# Redesigning a minibinder for a putative ML domain protein

The target is a putative ML domain protein from Rhipicephalinae.

Target sequence: MYAELFYICLARLLLVGAWTQRPVIKECSELQTFRVSNIIITDASISQLTTARFTLTLTKPLGNKPKLKLTLRKKSGIKVPCLLGYGSCTYKLCEGTTKQEQALARMWGNRCPVPAFEETPVIQFPMLPAMQMIIGIAPTKFTMRFEVTNGNITVGCQSFKVEIRRGKQKLVGGMQEKAVGLEE

Starting binder: MTKYQRELLRRYGLLIFELHVYFGFDAEESIRKIAKYYKKLYPDLDYDEIVEILRKFVKEFEEKYNQ

The predicted pose of the binder on its target:
Amino acid sequence: MYAELFYICLARLLLVGAWTQRPVIKECSELQTFRVSNIIITDASISQLTTARFTLTLTKPLGNKPKLKLTLRKKSGIKVPCLLGYGSCTYKLCEGTTKQEQALARMWGNRCPVPAFEETPVIQFPMLPAMQMIIGIAPTKFTMRFEVTNGNITVGCQSFKVEIRRGKQKLVGGMQEKAVGLEE
Amino acid sequence: MTKYQRELLRRYGLLIFELHVYFGFDAEESIRKIAKYYKKLYPDLDYDEIVEILRKFVKEFEEKYNQ
Repeated sequence: MYAELFYICLARLLLVGAWTQRPVIKECSELQTFRVSNIIITDASISQLTTARFTLTLTKPLGNKPKLKLTLRKKSGIKVPCLLGYGSCTYKLCEGTTKQEQALARMWGNRCPVPAFEETPVIQFPMLPAMQMIIGIAPTKFTMRFEVTNGNITVGCQSFKVEIRRGKQKLVGGMQEKAVGLEE
Repeated sequence: MTKYQRELLRRYGLLIFELHVYFGFDAEESIRKIAKYYKKLYPDLDYDEIVEILRKFVKEFEEKYNQ
């Protein structure tokens, strides 16, 4: 009995460090042929390894020069620019020539039509301190919008808010401190 | 170039360096793309000067990283 209670308490202590947000999704188009749903973002903090899990659904193939448009807006209303393929960027879903476009379209070979699919990807990335040049200085909030077009028709649009916190720890290996140590 | 403009450019240099180290971005390609954007922000600045300043900052970050 006491050993079982001890393990339950220990397991809870091991989970205390994680910060999870489940953004509320607002739909912003009449058509919902493309949908983003079930967003879970863990440890969206500067210098932390951020995890994003979400469901992507496309219910019909897209063949008319489909594009994904991301829009990031700060709380102030300022649109974050597209820099180095990050931020408020537009991506071709077929025949894109950039590395980001090719990586995005890998599942369907970077060729139209984009097939119907339902996938639940998990993306991990370090939330680099220098990303504050793009998203704002933590703590900060921004609105993210995913909009998919097929020709001139918007086939899906979802909007949600993301919070970014200050980090409490350096990245492993001290690399972050060396790079940031030139600040001031 | 103003003190503010130079400090902002230094922060872009840090972004280029970190994306290079962590995400494998080509540093020279990133320098050129950022310089093009920075020229749009400040049309009175010389593009080649922006590129050279960014290269200098990226090199400084690389040297400190390798110590």

All structures and effects on binding described here come from computer modelling rather than measurement.

## Round 1: Tyr12→Val/Phe61→Ser

Problem: In the starting binder, our first baseline, Tyr12 on helix 1 rests against the target's Met133, while Phe61 on helix 3 has no steady target contact. What happens when they shrink to valine and serine?

Solution: The pair is predicted to diminish binding and is dropped. The variant cannot be placed confidently on the target, so either missing ring could be responsible.

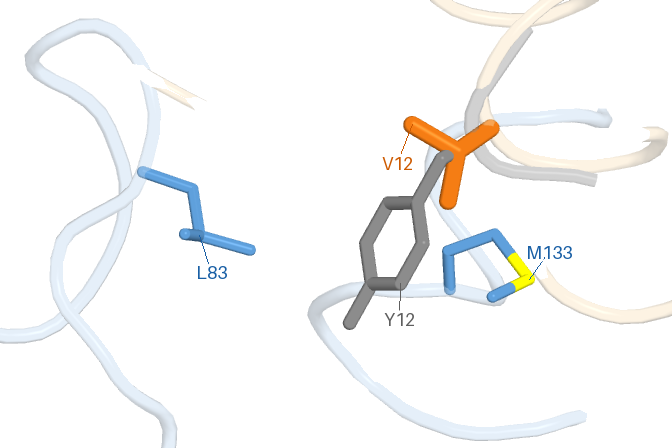
Tyr12→Val overlaid on the baseline pose near target Leu83 and Met133, with the old side chain gray, the new one orange and target residues blue. Each close-up shows one of several predicted models, with close polar atoms joined by dashes; the discussion ignores those that don't recur across predictions.

## Round 2: Arg10→Leu/Glu18→Val/Phe23→Val

Problem: On binder helix 1, Glu18 touches target Ala130 and hydrogen-bonds to its backbone, and Phe23 meets target Tyr86, Pro126, Leu128 and Met131. Binder Arg10 has no stable partner. Do aliphatic replacements suit these sites?

Solution: The result is a predicted loss, and the baseline stands. No reliable pose emerges, but valine's side chain cannot hydrogen-bond and probably covers less surface than phenylalanine.

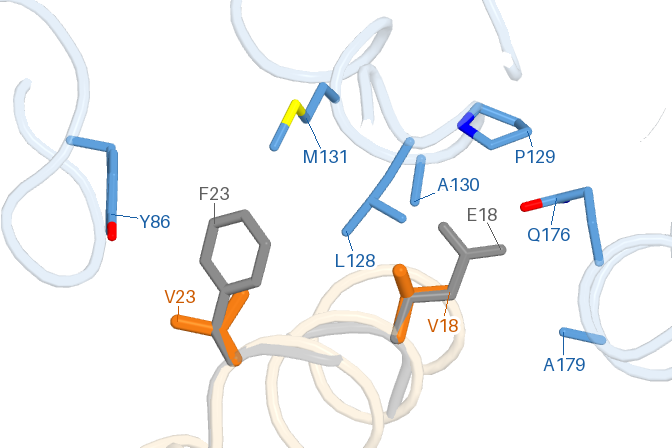
Glu18→Val/Phe23→Val overlaid on the baseline pose, near target Tyr86, Leu128, Ala130 and Met131.

## Round 3: Leu8→Phe/Phe23→Met/Glu62→Leu

Problem: Binder Leu8 on helix 1 grazes target Met133, and binder Glu62 on helix 3 makes no lasting contact. What if both change while Phe23, in its hydrophobic patch, becomes a flexible methionine?

Solution: Predicted binding falls, so none is kept. With the pose uncertain, the contacts offer no explanation.

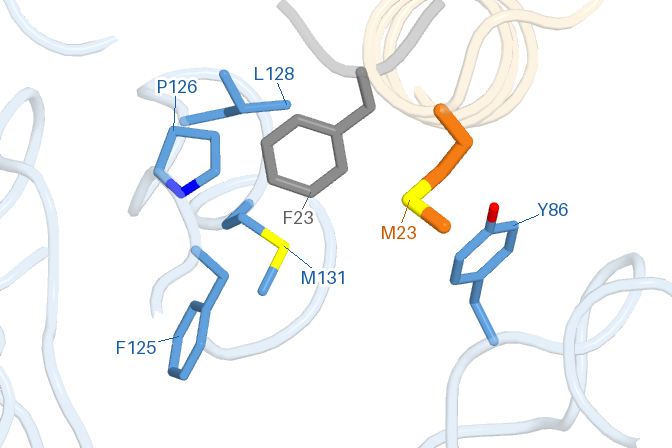
Phe23→Met beside target Tyr86, Phe125, Pro126, Leu128 and Met131.

## Round 4: Tyr12→Ser/Glu18→Trp/Gln67→Lys

Problem: Binder Tyr12 and Glu18 engage target Met133 and Ala130 respectively, while the binder's terminal Gln67 has no regular partner. How do serine, tryptophan and lysine fare in their places?

Solution: They bring a predicted loss and are discarded. There is no dependable pose, though serine plausibly gives up packing and tryptophan may be too bulky beside the target backbone.

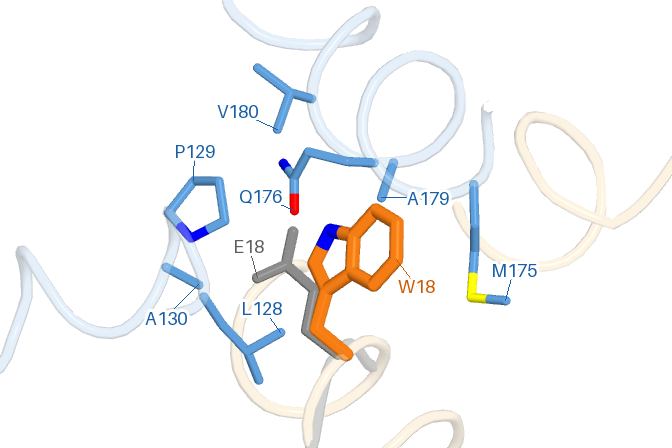
Glu18→Trp superimposed on the baseline pose, near target Leu128, Pro129 and Ala130.

## Round 5: Glu18→Lys/Phe61→Leu/Tyr65→Phe

Problem: Lysine reverses the charge of binder Glu18, the partner of target Ala130. On helix 3, Phe61 lacks steady contact and Tyr65 only brushes target Met175. What does changing all three do?

Solution: It is predicted to diminish binding, leaving the baseline in place. Losing the hydrogen bond is a possible cause, but the pose is too uncertain to confirm it.

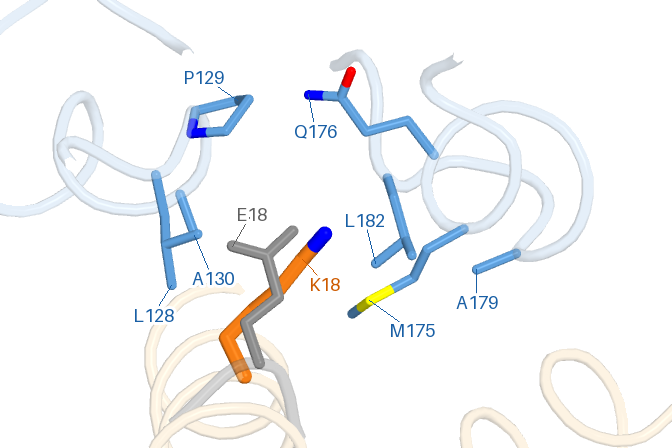
Glu18→Lys near target Pro129, Ala130 and Met175.

## Round 6: Leu14→Tyr/Glu18→Tyr

Problem: One turn apart on binder helix 1, Leu14 touches target Ala179 and Glu18 holds target Ala130. How do two tyrosines compare?

Solution: A predicted loss rules them out. No clear pose forms; the rings may crowd a spot where the helix approaches small target residues.

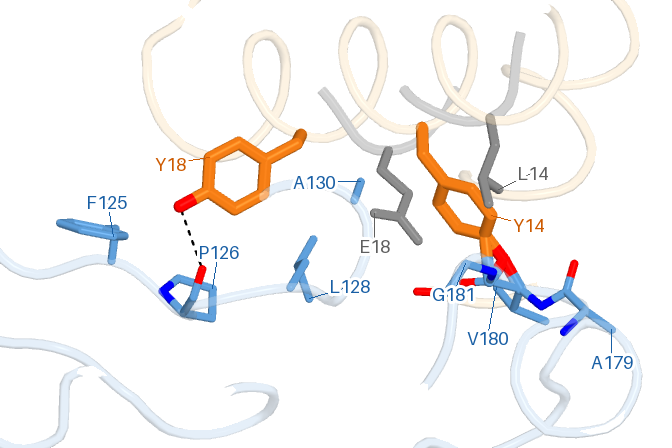
Leu14→Tyr/Glu18→Tyr with target Leu128, Ala130 and Ala179.

## Round 7: Ser30→Leu/Ile34→Trp

Problem: Ser30 and Ile34 on binder helix 2 both lie against target Leu84. What comes of adding hydrophobic bulk there?

Solution: Binding is predicted to diminish, and both original residues stay. The binder's placement is unresolved, but there may be little spare room around that leucine.

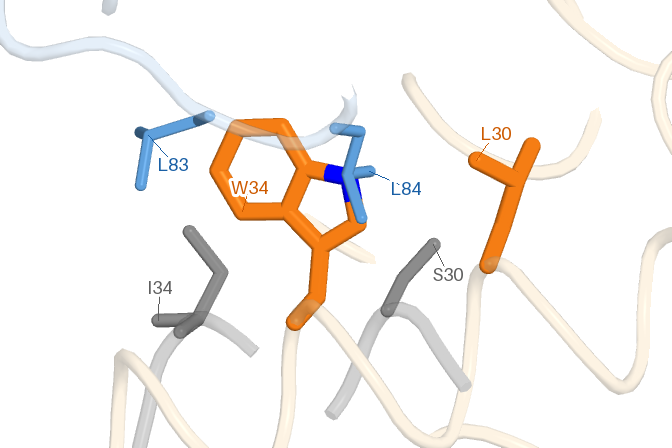
Ser30→Leu/Ile34→Trp beside target Leu83 and Leu84.

## Round 8: Tyr22→Trp/Lys64→Val

Problem: Binder Tyr22, late in helix 1, leans on target Leu128, and binder Lys64 on helix 3 skims target Lys178. What do a larger ring and a valine do?

Solution: Together they give a predicted loss and are set aside. Without a trustworthy pose, the cause stays open.

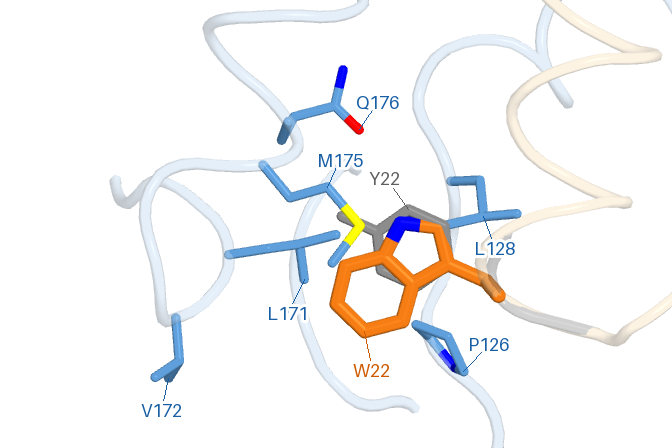
Tyr22→Trp laid over the baseline pose, near target Leu128, Leu171 and Val172.

## Round 9: Arg10→Glu/Lys64→Leu

Problem: Binder Arg10 has no consistent target contact, and Lys64 only just reaches target Lys178. What follows from replacing these two positive charges?

Solution: The changes are predicted to diminish binding, so the starting design remains the baseline. The pose is uncertain, and the sparse original contacts do not explain the result.

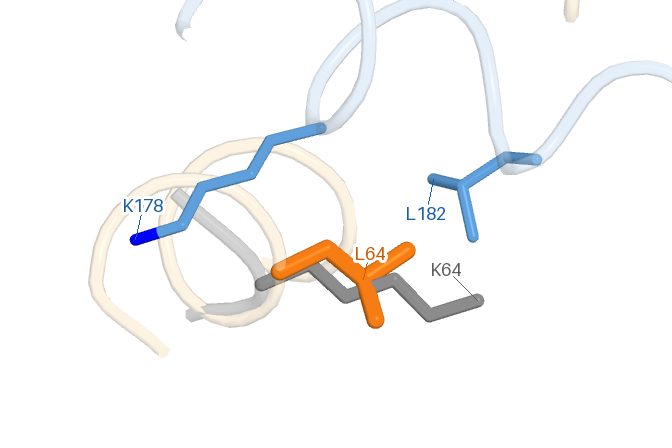
Lys64→Leu overlaid on the baseline pose, near target Lys178 and Leu182.

## Round 10: Glu7→Thr/Glu18→Gln/Phe23→Met

Problem: On binder helix 1, Glu7 has no steady partner, Glu18 bonds to target Ala130, and Phe23 covers the patch around target Pro126. What if both acids turn neutral and the ring becomes methionine?

Solution: The predicted gain is large, and this becomes the baseline. Binder Gln18 keeps the packing and backbone hydrogen bond to target Ala130, Met23 meets target Pro126 and Leu128, and Thr7 grazes target Glu184. The pose shifts: binder Leu14, Leu15 and Leu19 pick up target Ala130, Met133 and Leu128 respectively, while Leu19 leaves target Leu84.

Glutamine probably suits this hydrophobic surface by keeping the bond without burying a charge. No single change can take the credit, however, and Phe23→Met was also part of round 3's predicted loss.

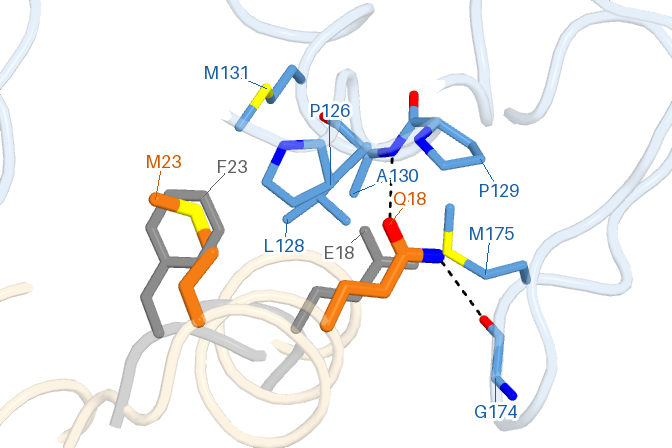
Glu18→Gln/Phe23→Met with target Pro126, Leu128, Ala130 and Met131.

## Round 11: Leu15→Val/Leu19→Phe

Problem: Midway along binder helix 1, Leu15 contacts target Ala130, Met133 and Ile134, and Leu19 touches target Leu128. What if the first shrinks and the second grows?

Solution: A large predicted loss keeps both leucines in place. Binder Val15 touches target Ala130, Met131 and Ile134 but misses Met133, while Phe19 spreads over target Pro126, Leu128 and Met131. The binder shifts, and its Phe25 loses target Tyr86, suggesting that the redistributed bulk seats the helix less well.

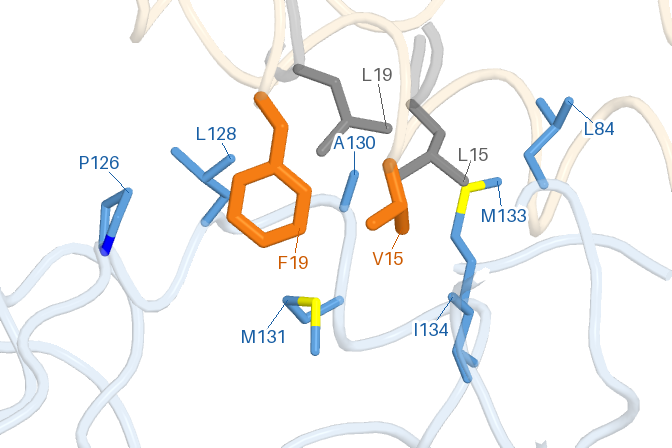
Leu15→Val/Leu19→Phe among target Leu128, Ala130, Met131, Met133 and Ile134.

## Round 12: Arg11→Lys/Tyr12→Phe/Ile53→Lys

Problem: Binder Arg11 and Tyr12 on helix 1 flank target Met133, with Tyr12 now also reaching target Leu83. Binder Ile53 on helix 3 has no stable target contact. How do two conservative swaps and an added charge fare?

Solution: They are predicted to boost binding and join the baseline. Lys11 and Phe12 keep the same partners, Lys53 still has none, and binder Ile34 gains target Leu83. Dropping the tyrosine hydroxyl may suit these nonpolar neighbours, though that change is not tested alone.

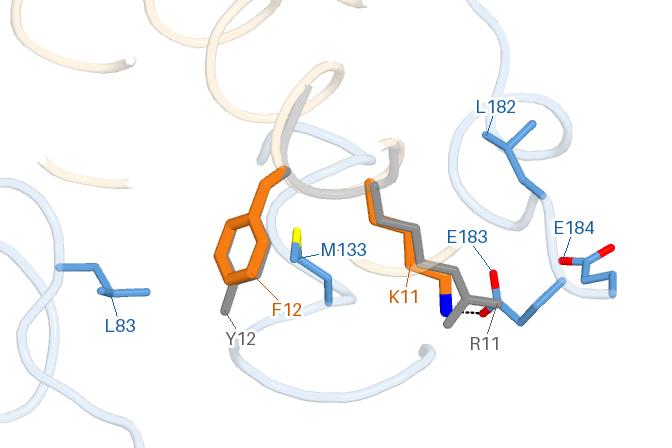
Arg11→Lys/Tyr12→Phe near target Leu83, Met133 and Leu182.

## Round 13: Tyr22→His/Phe25→Leu

Problem: Binder Tyr22 now touches target Leu128 and Leu171 and hydrogen-bonds to the backbone of target Val172. In the following binder loop, Phe25 lies against target Leu84 and Tyr86. What do smaller side chains do here?

Solution: They yield a predicted gain and are carried forward. His22 retains only target Leu128, and Leu25 moves to target Lys99. Binder Leu19 trades target Leu128 for Leu84, Met23 adds target Phe125, and Leu15 loses target Met131 and Met133. Less bulk may let neighbouring side chains settle, but these mixed contact changes do not clearly explain the gain.

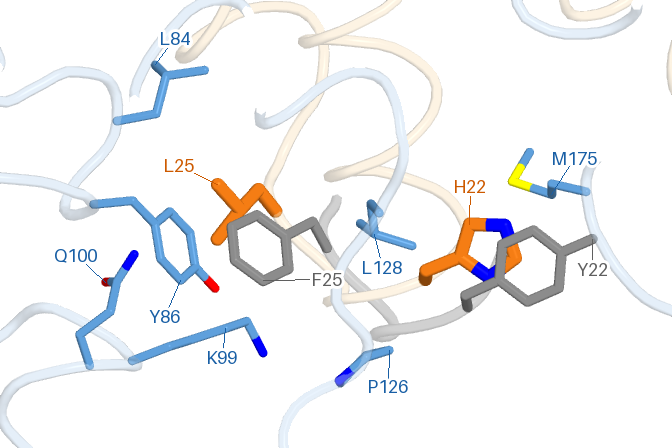
Tyr22→His/Phe25→Leu with target Leu84, Tyr86, Lys99 and Leu128.

## Round 14: Ile16→Leu/Gln18→Leu

Problem: On binder helix 1, Ile16 lightly brushes target Leu84, while Gln18 bonds to the backbone of target Ala130. What happens with leucine at both?

Solution: Binding is predicted to diminish sharply, and the baseline is retained. No convincing pose remains. The likeliest cause is that leucine cannot replace glutamine's hydrogen bond, although Ile16→Leu may contribute.

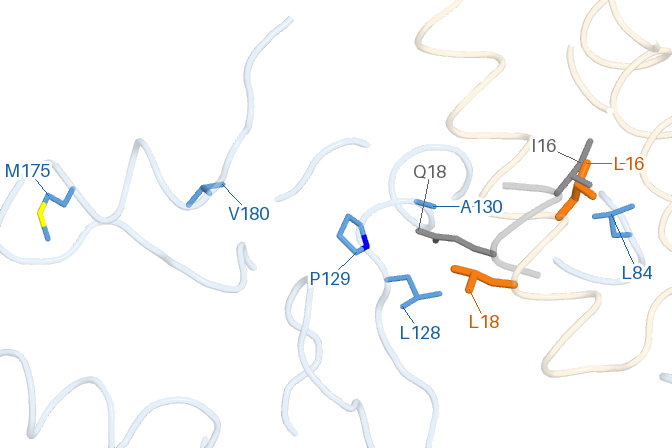
Ile16→Leu/Gln18→Leu near target Leu84, Pro129 and Ala130.

## Round 15: Leu14→Glu/Ile16→Ala/Met23→Leu

Problem: Binder Leu14 rests on target Ala130 and Leu182, Ile16 skims target Leu84, and Met23 meets target Tyr86, Phe125 and Pro126. How does helix 1 respond to an acid, an alanine and a leucine?

Solution: The outcome is a predicted loss, so none is adopted. Glu14 hardly reaches target Ala130, Ala16 has no steady contact, and Leu23 exchanges target Phe125 for Leu128. Replacing hydrophobic packing with a charge at position 14 is a plausible cost.

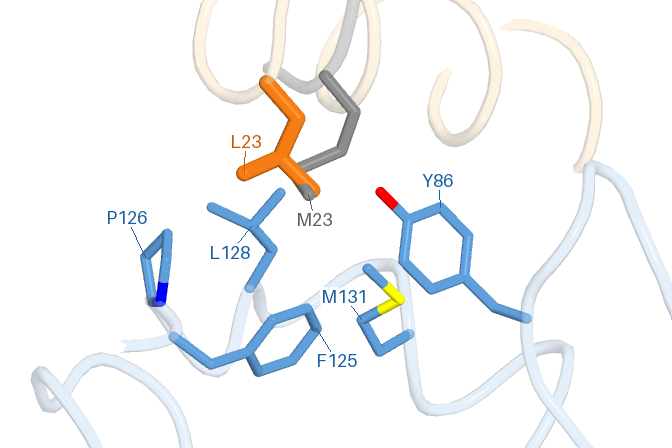
Met23→Leu beside target Tyr86, Phe125, Pro126 and Leu128.

## The resulting design

The best design combines the changes from rounds 10, 12 and 13. It has a confidently modelled interface and a large predicted gain over the start.

Final binder: MTKYQRTLLRKFGLLIFQLHVHMGLDAEESIRKIAKYYKKLYPDLDYDEIVEKLRKFVKEFEEKYNQ

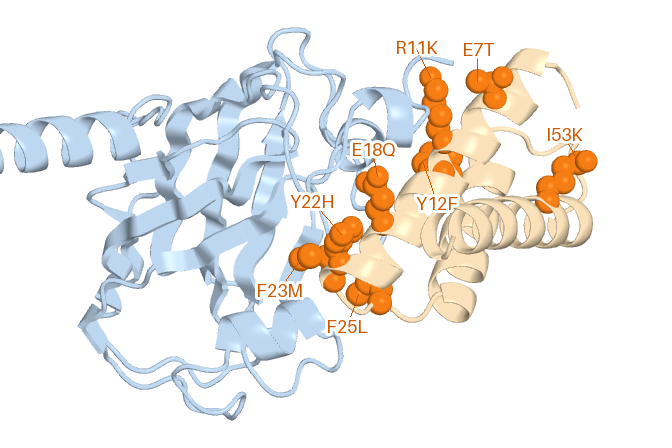
The final complex, with the target pale blue, the binder pale orange and side chains that differ from the start as orange spheres.

## What this target wants

The predictions favor a largely hydrophobic face on binder helix 1, with a polar anchor at position 18. Glutamine there hydrogen-bonds to the backbone of target Ala130, while binder Leu14 and Leu15 pack around the same residue. Binder Lys11 and Phe12 offer a long chain and a nonpolar ring to target Met133, and flexible Met23 fits against target Tyr86, Phe125 and Pro126.

The target's Leu83 and Leu84 form a second patch, covered by binder Phe12, Leu19 and helix 2's Ser30, Lys33, Ile34 and Tyr37. At binder positions 22 and 25, the moderately sized histidine and leucine are favored as a pair.

Because changes always come in groups, advice about single positions is inference. With that caveat, the predictions disfavor hydrophobic, aromatic or positive side chains at binder position 18, small ones at 12, and tyrosine or glutamate at 14. They also disfavor shifting bulk from 15 to 19 and enlarging 30 and 34 together.